The target is a bacterial DUF4123 domain-containing protein.

Target sequence: MTSSSVVTQWQALADGYPQVKSISRPFEGGALSCLISRHQVPALLDLLRRYLQQHGMEIEQLGEGLPDYLVLAQQLQCQGDNFETEFLAPIKLYLQLTADFGGYLLCLQSDHSELLAQVQQLAPTPPMPWESFPELDPDTLGGLQGSLAFWQDYLWGPYWQWLRRSGIPKLGDGELARRWEEYSHWHNGEPELAAEQI

Starting nanobody, numbered sequentially along the chain: QVQLQESGGGLVQAGGSLRLSCAASGTTVSSVAMGWYRQAPGKEREFVAAIGRLGLTDYADSVKGRFTISRDNAKNTVYLQMNSLKPEDTAVYYCAVSRSPLGFTDEYDYWGQGTQVTVSS

A model of the two together, with the target as the first chain:
Amino acid sequence: MTSSSVVTQWQALADGYPQVKSISRPFEGGALSCLISRHQVPALLDLLRRYLQQHGMEIEQLGEGLPDYLVLAQQLQCQGDNFETEFLAPIKLYLQLTADFGGYLLCLQSDHSELLAQVQQLAPTPPMPWESFPELDPDTLGGLQGSLAFWQDYLWGPYWQWLRRSGIPKLGDGELARRWEEYSHWHNGEPELAAEQI
Amino acid sequence: QVQLQESGGGLVQAGGSLRLSCAASGTTVSSVAMGWYRQAPGKEREFVAAIGRLGLTDYADSVKGRFTISRDNAKNTVYLQMNSLKPEDTAVYYCAVSRSPLGFTDEYDYWGQGTQVTVSS
């Protein structure tokens, strides 16, 4: 159930990465999700803290709801692999970070489109596939199932498609990078059609 | 293919409880977003509750504190526990699933057939 004004506001961000979609739950706004490398999480948190502060959030609320990365990382190591926080004023923002695939699964929702645009401008990047799956030989992969299919369809694939807008992507030097580049060409050449037919 | 089977509906007196079940096949409930919707005669289908892939839950204001969504990954089933039922909760309840990935969604790809809940005064 989406109002037409909310859909129009978020359509301007639909061509970016991570893709932003309008959503009505838990509040009306836009949402994005992706896999983000661990080294970018400090910059993400700094962006969120500065944006909230610029819009009137008190320093004490920021400290309670959005800890420094060092504190967050310790919490994830000691208390579980999931961090979650929500603010309803002065802006609405929901953030979830879950450790997986060698990085973090990011879910971010806000009623402020400029905030989500700034996250797209941050250029979140996932870990490289050999960092997510260090023991996997990409040359042996055919049909995908389970966590690997989820990673390909919702995390890696969308990132690869975004990279391809700027030319043939290069993931690194050496044989391992070449193998994962070939995997990515094979599994993303026709992935939209194959996924819809299954 | 994805199929959803609701059960657990029935007739109950006001103040009573029911637990609805939605058994899924062709997908894994831990890998999708799932929701419950309801539709009373002559009214539009309305949101009741949702659970995201990572376990995040949300509820319509009219059911907060009375209804609880949960899932059992071993049984591949999502539940809606409905307590303190009121006559206005009378409706056909539908479960729905979206294969989109991480959070909540307004777009659901597959729907169950529905189960009737009737709350008498």
């Amino acid at each position: 159930m989406t109002s037409s004004s909310v859909v129009t506001q978020w359509q301007a961000l639909a061509d970016g990465y991570p893709q932003v979609k309008s959503i009505s739950r838990p509040f009306e706004g836009g949402a994005l999700s992706c896999l983000i490398s661990r080294h970018q999480v400090p910059a993400l948190l700094d962006l969120l803290r500065r944006y909230l502060q610029q819009h009137g959030m008190e320093i004490e609320q920021l400290g309670e709801g959005l800890p420094d990365y060092l504190v967050l990382a310790q919490q994830l190591q000691c208390q579980g692999d999931n961090f979650e926080t929500e603010f309803l004023a002065p802006i609405k923002l929901y953030l979830q970070l879950t450790a997986d695939f060698g990085g973090y699964l990011l879910c971010l929702q806000s009623d402020h489109s400029e905030l989500l645009a700034q996250v797209q401008q941050l250029a979140p990047t996932p870990p490289m596939p050999w960092e997510s799956f260090p023991e996997l030989d990409p040359d042996t992969l055919g049909g995908l199932q389970g966590s690997l299919a989820f990673w390909q369809d919702y995390l890696w694939g969308p990132y690869w498609q975004w990279l391809r807008r700027s030319g043939i992507p290069k993931l690194g030097d050496g044989e391992l990078a070449r193998r994962w580049e070939e995997y990515s060409h094979w599994h993303n050449g026709e992935p939209e059609l194959a996924a819809e037919q299954i | 293919q994805v199929q959803l089977q609701e059960s657990g509906g029935g007739l109950v007196q006001a103040g009573g409880s029911l637990r609805l079940s939605c058994a899924a096949s062709g997908t894994t409930v831990s890998s999708v977003a799932m929701g419950w919707y309801r539709q009373a005669p002559g009214k539009e289908r309305e949101f009741v509750a949702a659970i995201g892939r990572l376990g995040l839950t949300d509820y319509a204001d009219s059911v907060k504190g009375r209804f609880t969504i949960s899932r059992d990954n071993a049984k591949n089933t999502v539940y809606l526990q409905m307590n303190s039922l009121k006559p206005e909760d009378t409706a056909v309840y539908y479960c729905a699933v979206s294969r989109s990935p991480l959070g909540f969604t307004d777009e659901y790809d597959y729907w169950g057939q529905g189960t009737q809940v009737t709350v008498s005064s």

All structures and outcomes here come from a structural model and are plausible predictions that have not been measured.

## Trial 1: S100L

What does S100L do in the binder's CDR3? Predicted binding is sharply reduced, and the starting design remains the baseline. The serine only grazes target Y154, yet with leucine the nanobody cannot be placed reliably. So slight a contact does not explain the loss.

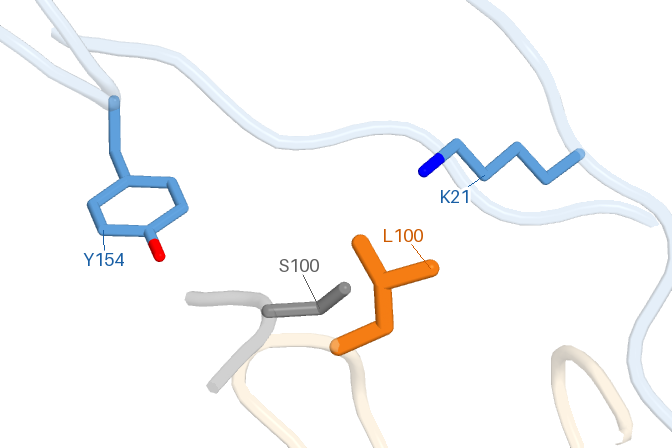
S100L laid onto the earlier design's pose, with the old side chain gray, the new one orange, and target K21 and Y154 blue. In every panel, a dashed line is a polar contact in that particular model; the text goes by what most predictions agree on, which may be fewer bonds.

## Trial 2: G103L+F104P

How does CDR3 respond to G103L+F104P? The calculation strongly disfavors the pair. Binder G103 lies at the edge of target C107, and binder F104 rests against target R25 and P26, but the variant has no dependable binding mode. Crowding, a constrained backbone or the missing ring could each be responsible.

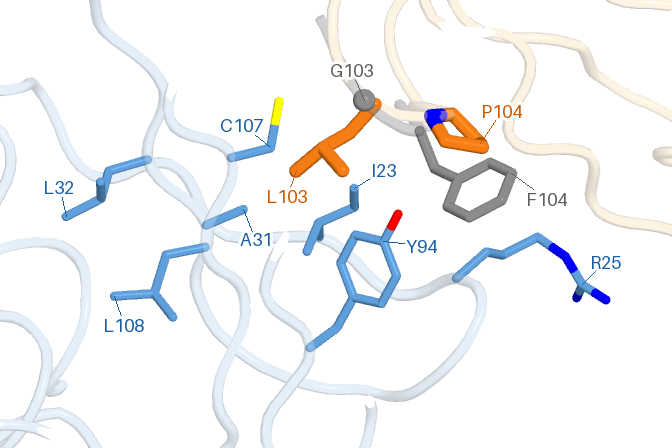
G103L+F104P with target residues including R25, Y94 and C107.

## Trial 3: R53M+D58M

What follows from R53M+D58M in CDR2? It is predicted to be very damaging. In the baseline, binder R53 brushes target L105, while binder D58 forms a salt bridge with target R25 and contacts P26. The variant's placement is uncertain. Removing the salt bridge may contribute, but neither substitution is isolated.

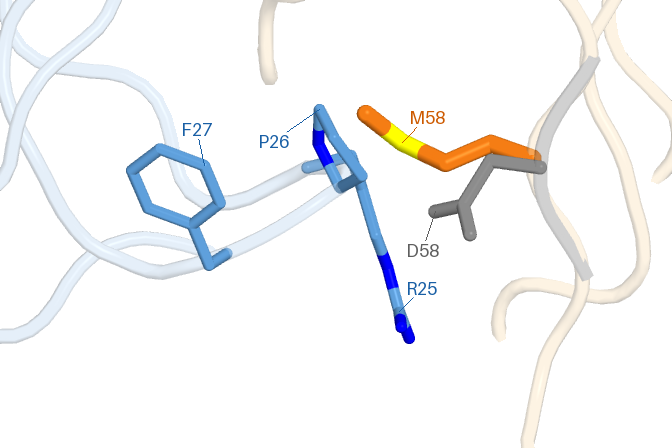
D58M laid onto the earlier design's pose, with target R25, P26 and F27.

## Trial 4: S100N

Does S100N make a difference in CDR3? Predicted binding is essentially unchanged, so the baseline keeps serine. Asparagine meets target Y154 more fully, without evident benefit. Since it is close to leucine in size, bulk alone is unlikely to explain trial 1.

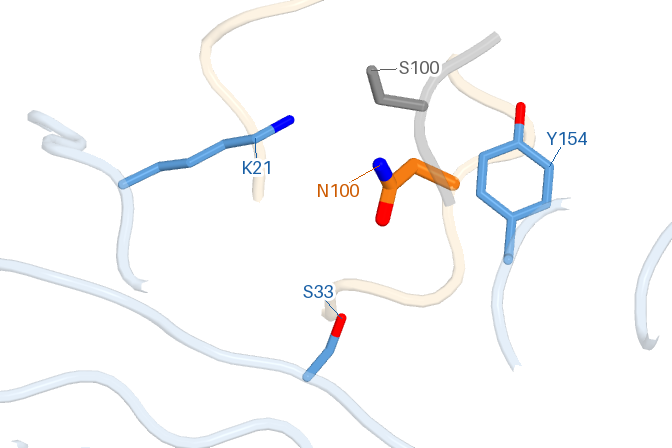
S100N with target K21, S33 and Y154.

## Trial 5: R53V+T105N

How does R53V+T105N, spanning CDR2 and CDR3, fare? It is heavily disfavored by the calculation. Binder R53 and T105 make only glancing contact with target L105 and I23, respectively, yet no convincing complex emerges once they are replaced. The contacts leave this unexplained, though trial 3 also removes R53.

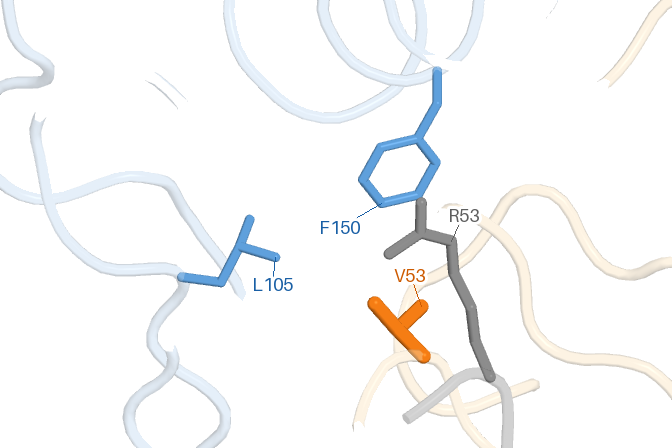
R53V with target L105 and F150.

## Trial 6: L56R

What happens with L56R in CDR2? Predicted binding is improved, and this variant becomes the baseline. Arginine keeps leucine's contact with target Y94 and adds a salt bridge to target E86. It probably suits the site because its long stem can lie against the ring while its positive tip reaches the carboxylate.

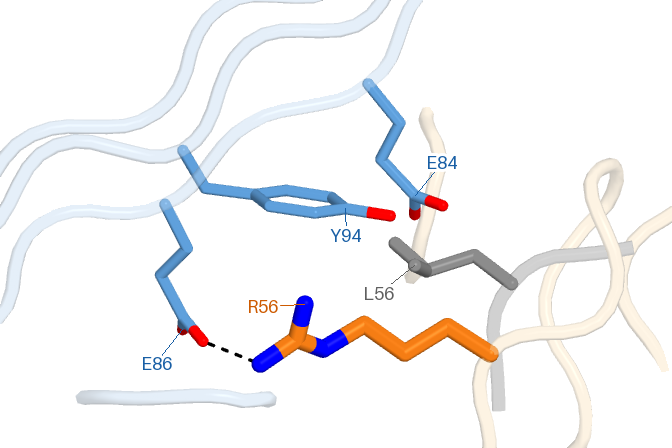
L56R with target E84, E86 and Y94.

## Trial 7: G103P

What is the effect of G103P in CDR3? It is predicted to be tolerated, but is not carried forward. Glycine skims target Q96 and C107, whereas proline sits against target Y94 and C107. Glycine's flexibility therefore appears dispensable here, although the closer contact brings no clear gain.

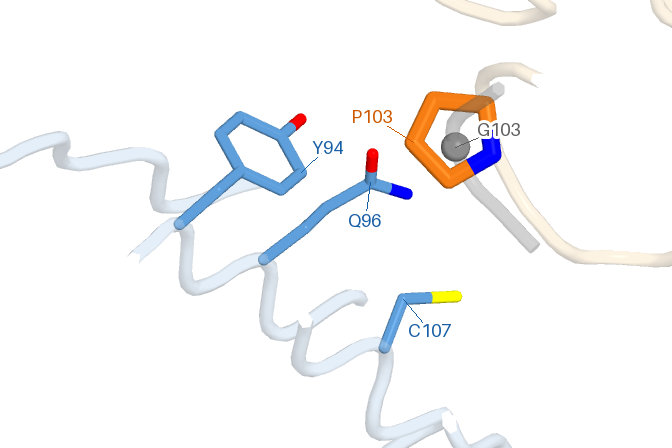
G103P with target Y94, Q96 and C107.

## Trial 8: L102I

Does moving a side-chain branch with L102I matter in CDR3? Predicted binding stays about the same, and the baseline stands. Leucine lies against the target strand at A31, L32 and S33. Isoleucine touches these more lightly and also grazes target K21, I23 and C107, perhaps making up in breadth what it loses in closeness.

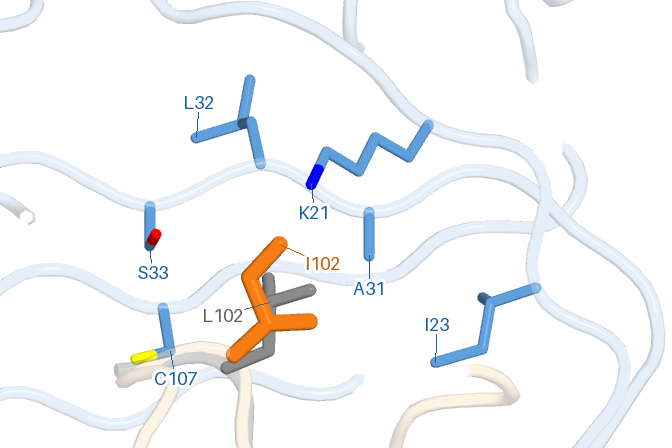
L102I with target K21, I23, A31, L32, S33 and C107.

## Trial 9: R99Y+L102F

What comes of adding aromatic rings to CDR3 with R99Y+L102F? Predicted binding is greatly reduced. Binder Y99 contacts target Y154, as arginine does. Binder F102 keeps target S33 but loses A31 and L32, and binder P101 loses target L105. The phenylalanine may fit the strand poorly and shift the loop, though the tyrosine could share the blame.

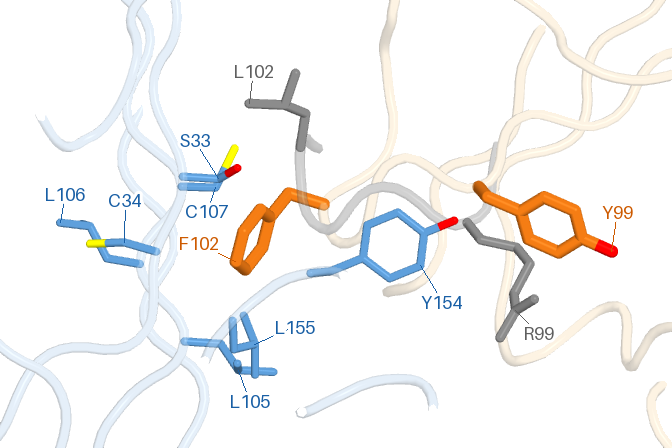
R99Y+L102F with target residues including S33, L105 and Y154.

## Trial 10: L102M

How does L102M compare with the baseline? The calculation treats it as roughly neutral, and leucine stays. Methionine preserves the contacts with target A31, L32 and S33. Together with L102I, this suggests that the site accepts several nonaromatic hydrophobic side chains of similar size.

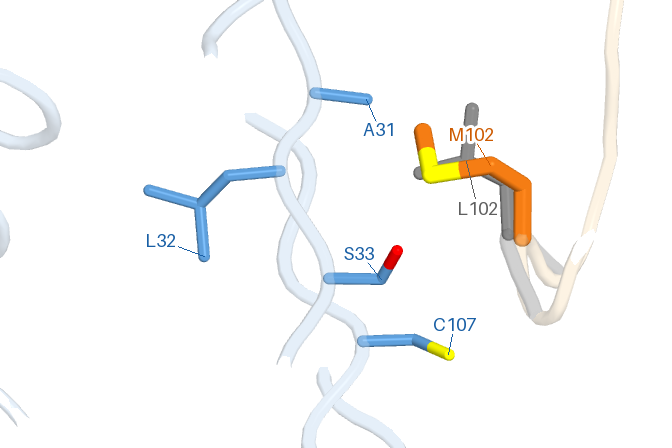
L102M with target A31, L32, S33 and C107.

## Trial 11: R53T+D58Y

Where does R53T+D58Y in CDR2 lead? The pair is predicted to be damaging. In this baseline, binder R53 hydrogen-bonds to target Q96 and T98, and threonine keeps only the bond to Q96. Binder Y58 contacts target P26 but gives up aspartate's salt bridge to target R25. Binder D106 pairs with R25 instead, apparently without making up for the losses.

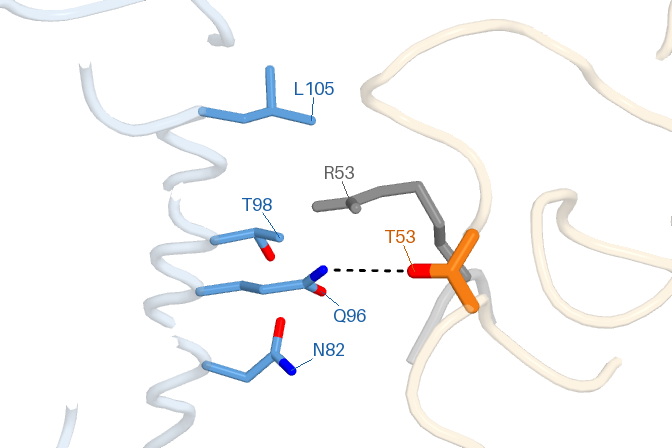
R53T with target N82, Q96, T98 and L105.

## Trial 12: L54N+F104W

What does L54N+F104W do across CDR2 and CDR3? It reduces predicted binding. Binder L54 lies against target N82, E84 and Q96, while asparagine keeps only Q96, adding a hydrogen bond to it. Binder W104 retains phenylalanine's contacts with target R25, P26 and Y94, and hydrogen-bonds to target Q109 and the R25 backbone.

Elsewhere, binder R53 gains contact with target F150 and a salt bridge to target D100, and binder R56 pairs with target E84. However, binder L102 loses target A31, and binder D106 loses target I23 and its bond to the S24 backbone. The new polar contacts seem not to repay the disturbed fit, though the two substitutions cannot be judged separately.

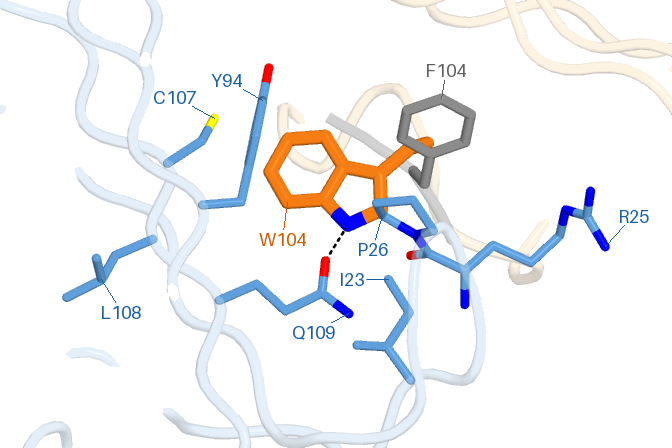
F104W with target residues including R25, P26, Y94 and Q109.

## Trial 13: S100W

How does CDR3 take the much larger side chain of S100W? It is predicted to be tolerated, leaving the baseline as it is. Where serine just reaches target Y154, tryptophan spreads over target K21, L32, S33 and Y154. Meanwhile, binder P101 loses target Y154, and binder L102 loses target A31 and L32, so gains and losses may cancel.

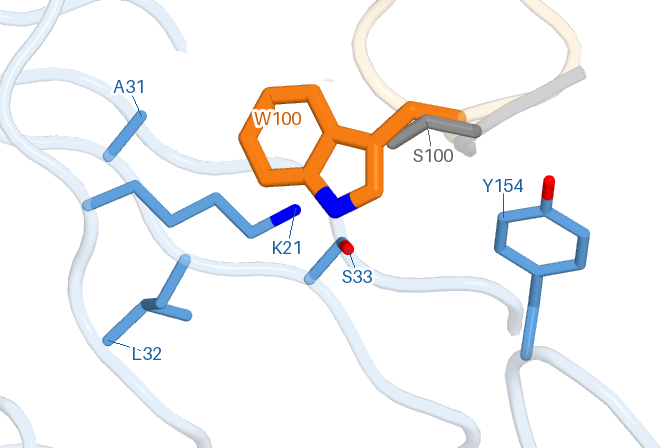
S100W with target K21, A31, L32, S33 and Y154.

## Trial 14: A33I+R99M

What results from A33I+R99M in CDR1 and CDR3? The pair is predicted to be advantageous and joins L56R in the baseline. Binder position 33 has no consistent target contact before or after, and binder M99 meets target Y154 as arginine does. The backbone of binder Y59 gains a hydrogen bond to target R25, while binder F104 loses contact with that residue. The benefit may come indirectly from how the loops settle, and neither substitution can be credited alone.

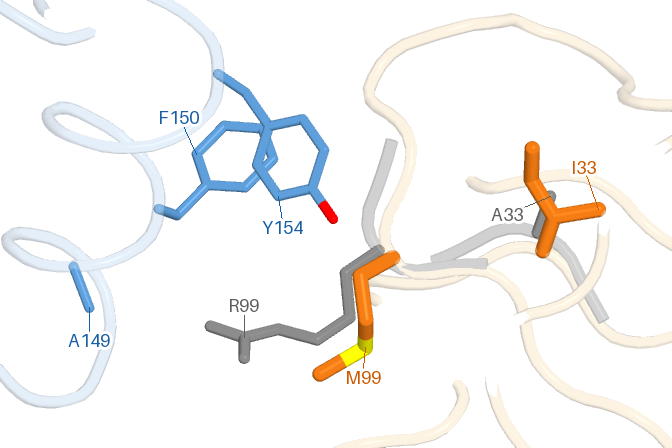
A33I+R99M with target A149, F150 and Y154.

## Trial 15: D58I

What does D58I do on its own in CDR2? The calculation disfavors it. Isoleucine lies against target R25 and P26 but cannot form aspartate's salt bridge, and binder Y59 loses its backbone bond to R25. Binder D106 again pairs with R25. This single substitution suggests that a negative charge is most useful at position 58 itself.

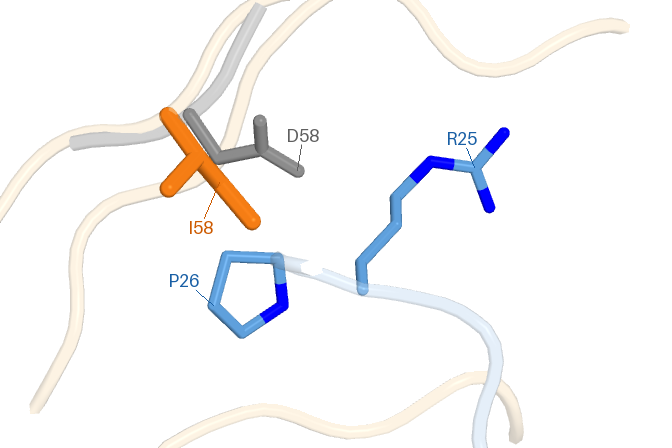
D58I with target R25 and P26.

## What the predictions favor

The best design is A33I+L56R+R99M, with predicted binding greatly improved over the start.

Final sequence: QVQLQESGGGLVQAGGSLRLSCAASGTTVSSVIMGWYRQAPGKEREFVAAIGRLGRTDYADSVKGRFTISRDNAKNTVYLQMNSLKPEDTAVYYCAVSMSPLGFTDEYDYWGQGTQVTVSS

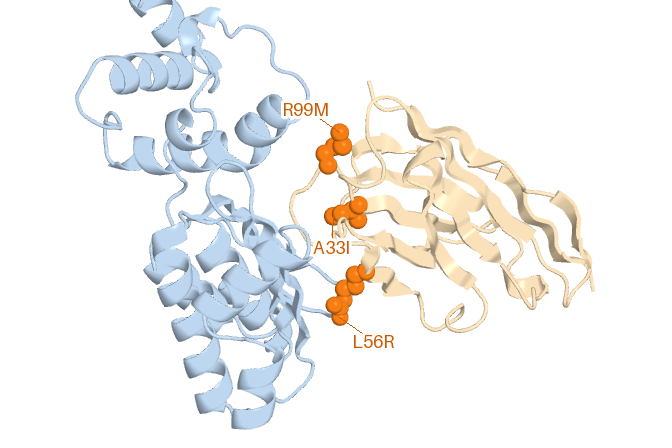
The final complex, with the target pale blue, the binder pale orange and the side chains of A33I+L56R+R99M as orange spheres.

The predictions favor complementary charges in CDR2: binder R56 beside target E86 and Y94, and binder D58 paired with target R25. That target loop is further held by binder F47 and the Y59 backbone at R25, binder F104 at P26, and binder D106 at I23 and S24.

Hydrophobic side chains carry much of the rest. Binder L54 covers target N82, E84 and Q96, and binder P101 meets target S33, L105, F150 and Y154. Binder position 102 accepts leucine, isoleucine or methionine against the target's A31–S33 strand. Binder M99, beside target Y154, is favored in combination with binder I33.

The calculations argue against removing the binder's D58 charge and against S100L. Replacing binder R53, L54 or F104, or placing aromatic rings at 99 and 102, is also disfavored, although that evidence comes only from paired substitutions. Extra contact at binder positions 100 and 103 brings no predicted gain, so each new contact should be weighed against any it displaces.